# A nanobody interface with a DUF7660 domain-containing protein

The starting design is a nanobody that sets its CDR2 loop against a helical surface of a DUF7660 domain-containing protein from *Flavobacterium magnum*. CDR1 and CDR3 reach neighbouring acidic residues, including the one that ends the target chain. All effects on binding described here, like the structures themselves, come from a prediction model and not from laboratory measurement.

Target sequence: MDTRIEATKNIRTRQDFIVFLNELLLEYRANGPEWENNNLENFLSALADCAEGIDGFYANTQPQMNAEEASWKIFADILMSARIYE

Starting nanobody: QVQLVESGGGSVQAGGSLRLSCAASGSISKIRALGWFRQAPGKEREGVAALKRKLGFTYYANSVKGRFTVSLDNAKNTVYLQMNSLKPEDTALYYCAAAEKGTRRGLDPDSYDYWGQGTQVTVSA

Predicted starting complex, target first:
């Protein structure tokens, strides 16, 4: 199973997203040098590209997801993907 | 080496649809992105659609967004371009391309390492 799917599958509320962000920070502290995009410029660039292209990801793995309907889960998916986006 | 073979081109009237296929073979485990490009007579080759093979993200040129859809069948190692609501300005030679390295959005032909021979799409008024 795609670890991005497992990491965000239960994110629904603002509180879920806050918990997710704190966990993401801890991962950066532990493994940040392993991220493809580990400086601010590259990470922001990756966020933009992921946001633009994420409907393709959903079409194949989570077809019920609609990238046009903003949600805490979609924001988390974009953040999680931007770490490894290339 | 990676070989790419396009098929599905042809002639259609404006408003029609075509589906292009690109079968990939050879040392394909390293391919990170697949893209569709086109070149009309007298013009530069331009990116049409791209798909990140592992991550699944898709990107489209503004002129085709909403009308064209790129997809991948991993079992067949075949990338598709579904072209709907075709217009005469879509007339071009269409190429499939593959890249072994990161391409970001994937619409820059200089980011690609392998190219197919092209398939002609002609859209009449």
């Amino acid at each position: 199973m795609d670890t991005r799917i497992e990491a965000t599958k239960n994110i629904r509320t603002r509180q879920d997203f806050i918990v997710f962000l704190n966990e993401l920070l801890l991962e950066y502290r532990a493994n940040g040098p392993e991220w493809e995009n580990n400086n601010l410029e590259n990470f922001l660039s990756a966020l933009a590209d992921c946001a633009e292209g994420i409907d393709g990801f959903y079409a194949n793995t989570q077809p019920q997801m609609n990238a046009e309907e903003a949600s805490w889960k979609i924001f988390a998916d974009i953040l999680m993907s931007a770490r490894i986006y290339e | 080496q990676v070989q790419l073979v396009e098929s599905g081109g042809g002639s259609v009237q404006a408003g029609g649809s075509l589906r292009l296929s690109c079968a990939a073979s050879g040392s394909i485990s390293k391919i990170r992105a697949l893209g569709w490009f086109r070149q009309a007579p007298g013009k530069e080759r331009e990116g049409v659609a791209a798909l990140k093979r592992k991550l699944g993200f898709t990107y489209y040129a503004n002129s085709v967004k909403g009308r064209f859809t790129v997809s991948l069948d991993n079992a067949k190692n075949t990338v598709y371009l579904q072209m709907n609501s075709l217009k005469p300005e879509d007339t071009a030679l269409y190429y499939c391309a593959a890249a072994e390295k990161g391409t970001r959005r994937g619409l820059d032909p200089d980011s690609y390492d392998y190219w197919g021979q092209g398939t002609q799409v002609t859209v009449s008024a």

Numbering is sequential along each chain and follows no antibody scheme. Binder Phe57 lies against target Cys50, Gly53, Ile54, Phe57, Ser81 and Tyr85, while binder Gly56 and Thr58 flank it with backbone hydrogen bonds. Binder Arg32 and Arg105 form salt bridges with target Glu86 and Glu52, respectively.

Every replacement is in the binder. Each candidate is built on and compared with the reference, the best design up to that point.

## The target's C-terminal end and acidic flank

Candidate 1 combines Leu55Gly and Thr103Gly. The leucine rests on target Ile84 and Tyr85, and the threonine shares a backbone hydrogen bond with target Glu86. Predicted affinity is far lower. The model finds no reliable placement, perhaps because glycines remove nonpolar surface and loosen both loops.

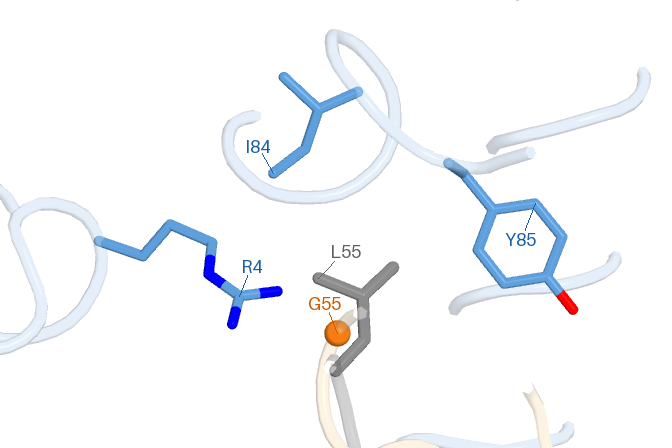
Leu55Gly is shown with target Arg4, Ile84 and Tyr85, with the old side chain gray, the new residue orange and the target blue. In every panel, a dashed line is a polar contact in that particular model; the description keeps to bonds found in a majority of the models.

Candidate 2 carries Lys54Arg, at a lysine that only grazes target Arg4. Predicted affinity is essentially unchanged, and the reference stays. The arginine merely brushes target Ile84, and binder Leu55 loses contact with target Tyr85. Exchanging positive side chains at this edge seems to matter little.

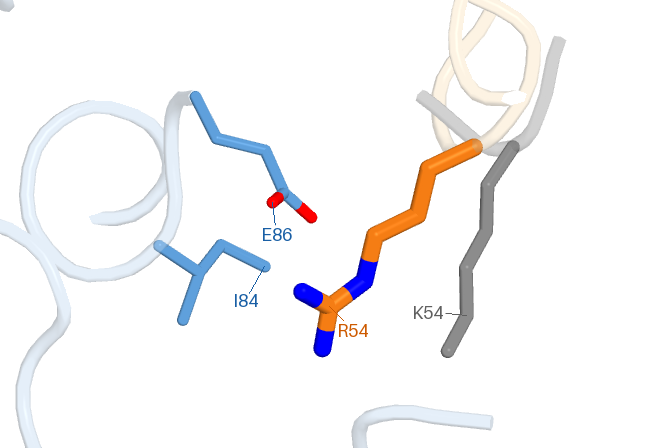
Lys54Arg is shown with target Ile84 and Glu86.

Candidate 3 pairs Arg32Lys with Arg105Glu, altering the partners of target Glu86 and Glu52. It is more likely to bind, by the model, and becomes the reference. Lys32 keeps its salt bridge, but Glu105 sits near the like charges of target Asp49 and Glu52, and some contacts with target Tyr85 and Glu86 lapse. New hydrogen bonds from binder Lys52 and Lys54 to the target backbone at Glu86 and Ile84 may compensate, although the contacts do not clearly explain the gain.

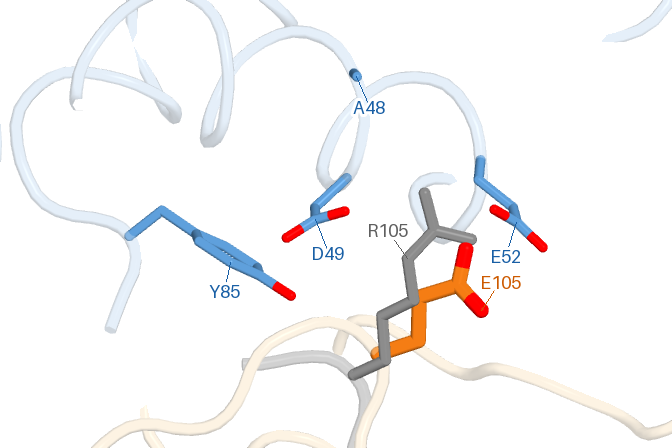
Arg105Glu is shown with target Asp49, Glu52 and Tyr85.

## The CDR2 backbone

Candidate 4 introduces Gly56Asn and Gly102Glu. Binder Gly56 bonds backbone to backbone with target Phe57, and Gly102 lightly touches target Glu86. The pair is expected to reduce affinity sharply. No dependable complex emerges; crowding at position 56 or repulsion from target Glu86 could be responsible.

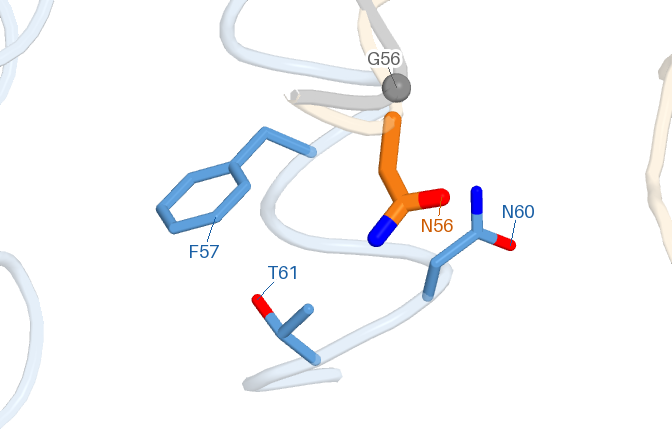
Gly56Asn is shown with target Phe57, Asn60 and Thr61.

Candidate 5 changes the same backbone-bonded glycine alone, through Gly56Ser. Predicted affinity is far lower, and the placement is again uncertain. Since even serine is not tolerated, this position probably needs the compactness or backbone angles of glycine.

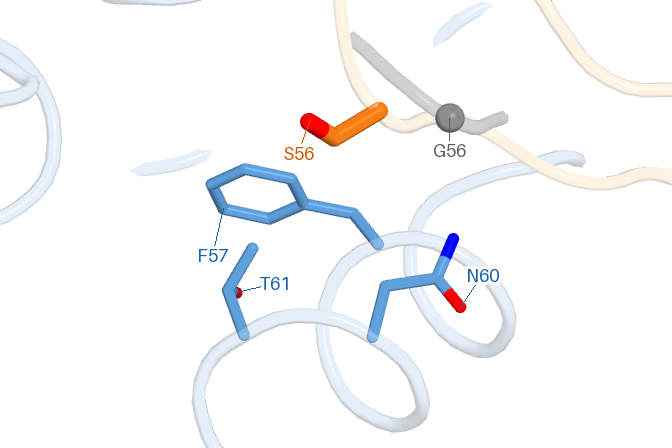
Gly56Ser is shown with target Phe57, Asn60 and Thr61.

## The charged rim

Candidate 6 combines Ile28Thr, Lys54Arg and Glu105Arg. Ile28 has no lasting target contact, Lys54 engages target Ile84 and Glu86, and Glu105 faces target Asp49 and Glu52. Predicted affinity is higher, and all three replacements enter the reference. Arg105 regains its salt bridge with Glu52, Arg54 keeps both partners but loses the hydrogen bond to Ile84, and Thr28 stays clear. Restored charge pairing is a plausible cause, though it is not tested alone.

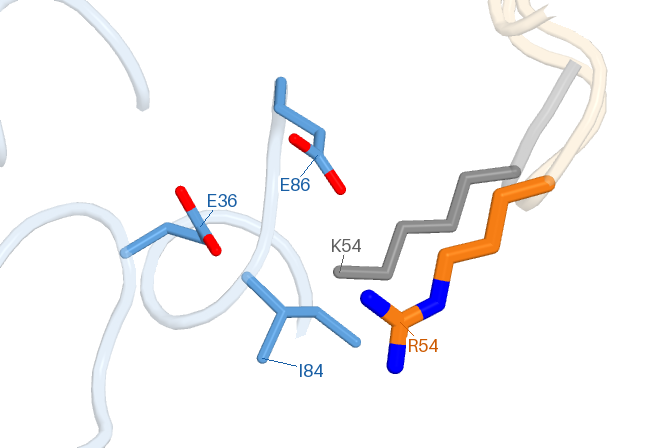
Lys54Arg is shown with target Glu36, Ile84 and Glu86.

Candidate 7 carries Glu100Thr, Gly102Pro and Gly106Ala. Of the original residues, only Gly102 reaches the target, skimming Glu86. By the model, this candidate is much less likely to bind. Pro102 rests on Glu86, but binder Arg104 loses its backbone bond to target Tyr85, and Arg105 its packing against target Glu52. Replacing two glycines may restrict the shape of CDR3.

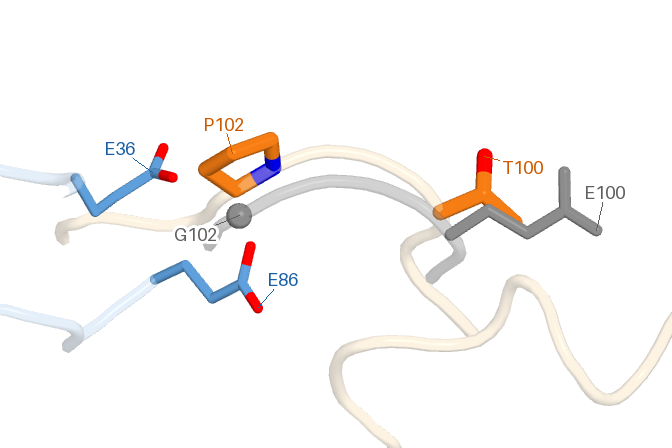
Gly102Pro and Glu100Thr are shown with target Glu36 and Glu86.

## The aromatic centre

Candidate 8 brings together Arg54Phe, Phe57Tyr and Arg104Tyr. Arg54 contacts target Ile84 and Glu86, binder Phe57 fills the central patch, and Arg104 bonds with target Ser45, Asp49 and Tyr85. These replacements are expected to reduce affinity greatly. The model cannot place the nanobody with confidence, possibly because salt bridges are removed and a hydroxyl enters a largely nonpolar site.

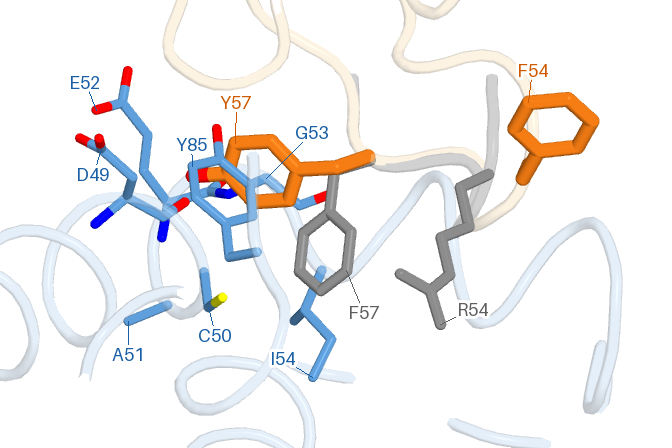
Phe57Tyr and Arg54Phe, laid onto the earlier design's pose, are shown with target Cys50, Gly53, Ile54 and Tyr85.

In candidate 9, Tyr59Asn replaces a ring that lies along target Asp49, Glu52 and Gly53 and hydrogen-bonds to target Tyr85 and the Asp49 backbone. Predicted affinity is much lower. Asn59 scarcely reaches Glu52 and Tyr85, and binder Arg54 loses its contacts, though others form elsewhere. Asparagine appears too short to cover this helix face.

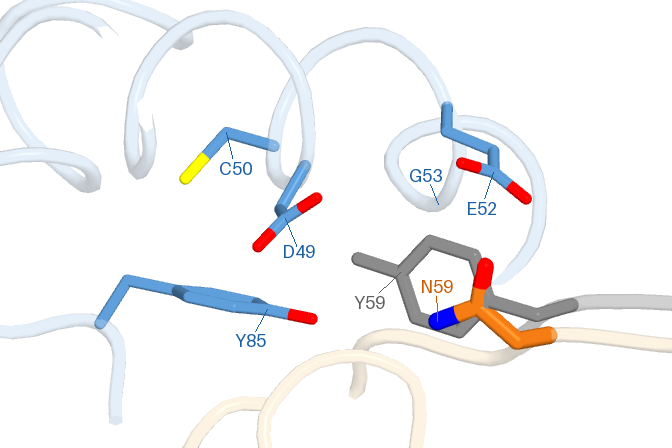
Tyr59Asn is shown with target Asp49, Glu52, Gly53 and Tyr85.

Candidate 10 contains Leu55Ile, Phe57Leu and Thr103Ser. Leu55 touches target Ser81 and Ile84, binder Phe57 occupies the centre, and Thr103 grazes target Glu86. Binding is far less likely, by the model. Ile55 adds contacts with target Arg4 and Phe57, but Leu57 misses target Phe57 and Ser81, and binder Tyr59 and Arg104 lose hydrogen bonds. An underfilled centre or the branching of isoleucine could disturb the fit.

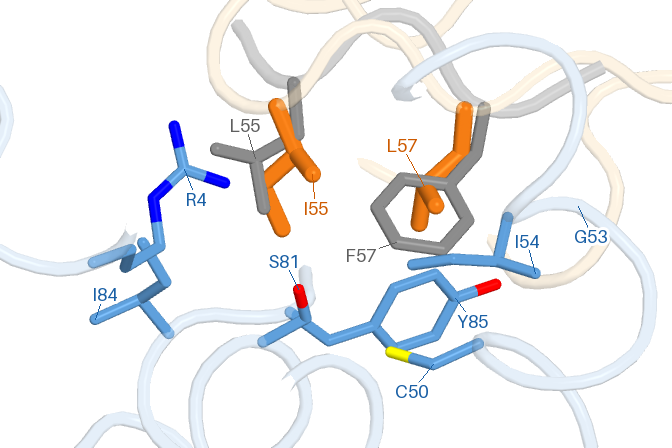
Phe57Leu and Leu55Ile are shown with target Cys50, Ile54, Ser81, Ile84 and Tyr85.

## CDR3 and the patch around target Ile84

Candidate 11 makes the single replacement Gly102Arg, where glycine only just meets target Glu86. It is expected to enhance affinity and joins the reference. Arg102 hydrogen-bonds to target Asn37 and lies against Glu86, while binder Lys52 gives up its bond to the Glu86 backbone. A long, positive side chain probably suits this acidic edge by reaching partners that glycine cannot.

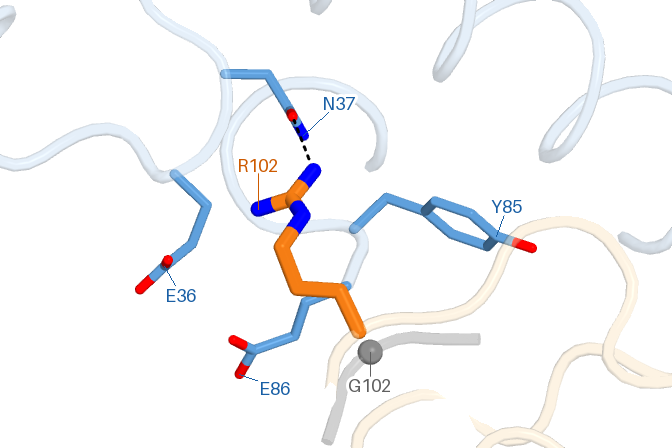
Gly102Arg is shown with target Glu36, Asn37, Tyr85 and Glu86.

Candidate 12 combines Lys52Ile, Arg54Phe and Leu55Glu. Lys52 bonds to target Tyr85, Arg54 touches target Met1 and Ile84, and Leu55 covers target Ser81 and Ile84. Predicted affinity is far lower. No reliable pose results, perhaps because the Tyr85 bond is removed and a charge meets nonpolar Ile84.

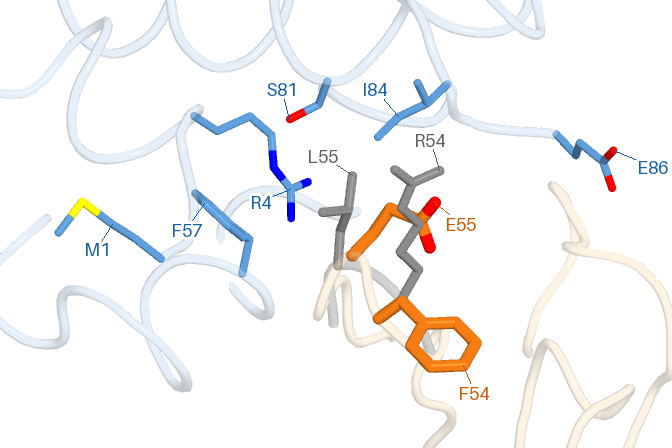
Leu55Glu and Arg54Phe are shown with target Met1, Ser81, Ile84 and Glu86.

Candidate 13 carries only Arg54Leu, at the arginine beside target Met1 and Ile84. It is about as likely to bind, by the model, so the reference keeps arginine. Leu54 still rests on Ile84, and binder Leu55 gains contact with target Phe57, suggesting that charge is dispensable at position 54.

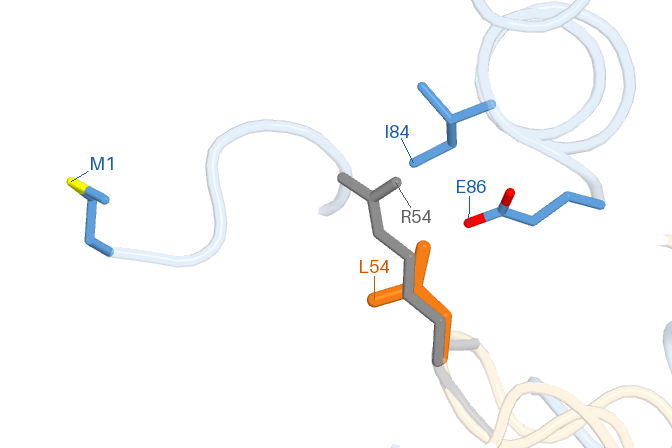
Arg54Leu is shown with target Met1, Ile84 and Glu86.

In candidate 14, Arg104Thr replaces a side chain that hydrogen-bonds to target Ser45 and forms a salt bridge with target Asp49. Predicted affinity is lower. Only the backbone bond to target Tyr85 remains, so the reach and charge of arginine evidently contribute.

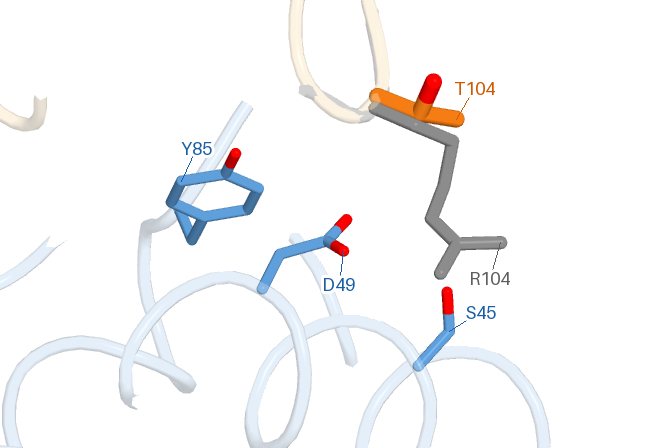
Arg104Thr is shown with target Ser45, Asp49 and Tyr85.

Candidate 15 pairs Leu55Tyr, at the contact with target Ser81 and Ile84, with Arg105His, at the salt bridge to target Glu52. Together they are expected to reduce affinity strongly. Tyr55 trades Ser81 for target Arg4 and Phe57, while His105 hydrogen-bonds to target Asp49 and Glu52 without a salt bridge. Because candidate 3 tolerates losing that bridge, the bulky tyrosine is the likelier cause, though this is unproven.

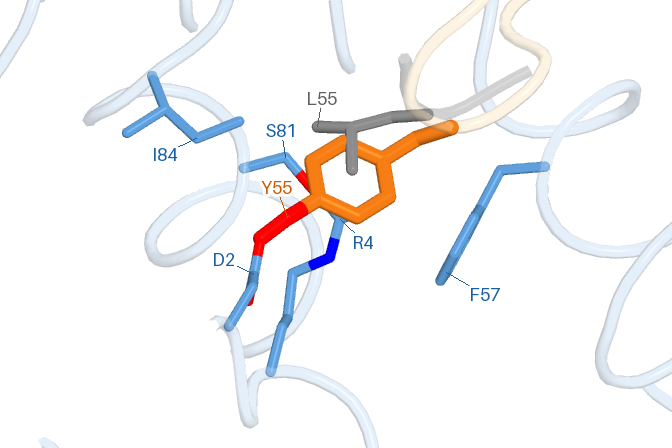
Leu55Tyr is shown with target Arg4, Phe57, Ser81 and Ile84.

Candidate 16 carries Leu55Ile, Thr58Pro and Arg104Phe. Leu55 touches target Ser81 and Ile84, Thr58 bonds to the backbone of target Gly53 and Gly56, and Arg104 engages target Ser45, Asp49 and Tyr85. Predicted affinity is much lower. Ile55 exchanges Ser81 for target Arg4 and Tyr85, Phe104 keeps only its backbone bond, and the hydrogen bonds of binder positions 56, 58 and 103 disappear. Proline lacks an amide hydrogen and may disrupt backbone pairing more than new salt bridges elsewhere can offset.

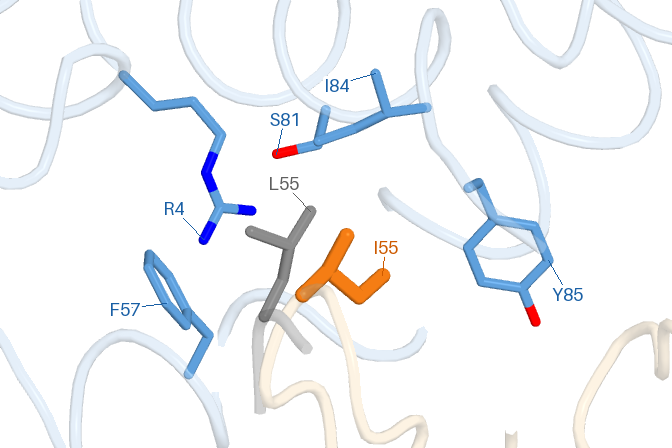
Leu55Ile is shown with target Arg4, Ser81, Ile84 and Tyr85.

## The interface as a whole

The best design is candidate 11, which differs from the start by Ile28Thr, Arg32Lys, Lys54Arg and Gly102Arg. Its predicted affinity is far higher than that of the starting design, and its interface is modelled with confidence.

Final nanobody: QVQLVESGGGSVQAGGSLRLSCAASGSTSKIKALGWFRQAPGKEREGVAALKRRLGFTYYANSVKGRFTVSLDNAKNTVYLQMNSLKPEDTALYYCAAAEKRTRRGLDPDSYDYWGQGTQVTVSA

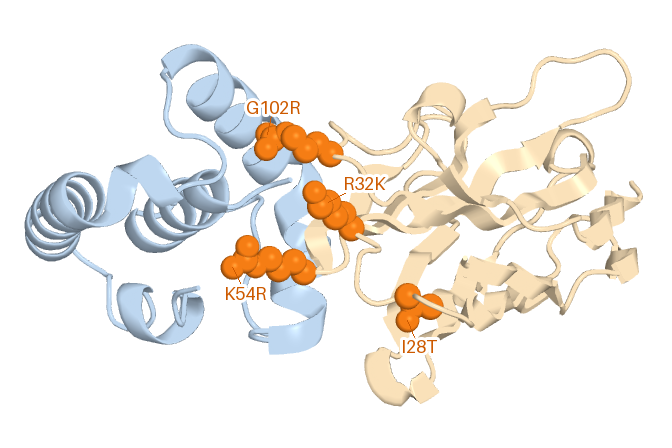
The whole final complex is shown with the target pale blue, the binder pale orange and side chains that differ from the start as orange spheres.

The predictions favor a closely fitted CDR2. Single replacements support glycine at binder position 56 and the large, hydrogen-bonding tyrosine at 59. Combined replacements suggest keeping nonpolar Leu55, aromatic Phe57 and backbone-bonded Thr58, whereas position 54 accepts lysine, arginine or leucine.

Around this centre, the predictions favor long, positive side chains: Arg102 by target Asn37 and Glu86, Arg104 by target Asp49 and, less certainly, Arg105 by target Glu52, Lys32 by target Glu86 and Lys52 by target Tyr85. They disfavor adding a side chain at binder position 56 or shortening those at 59 and 104. On evidence from combinations only, they also disfavor reshaping Leu55 or Phe57 and placing proline in the contact loops.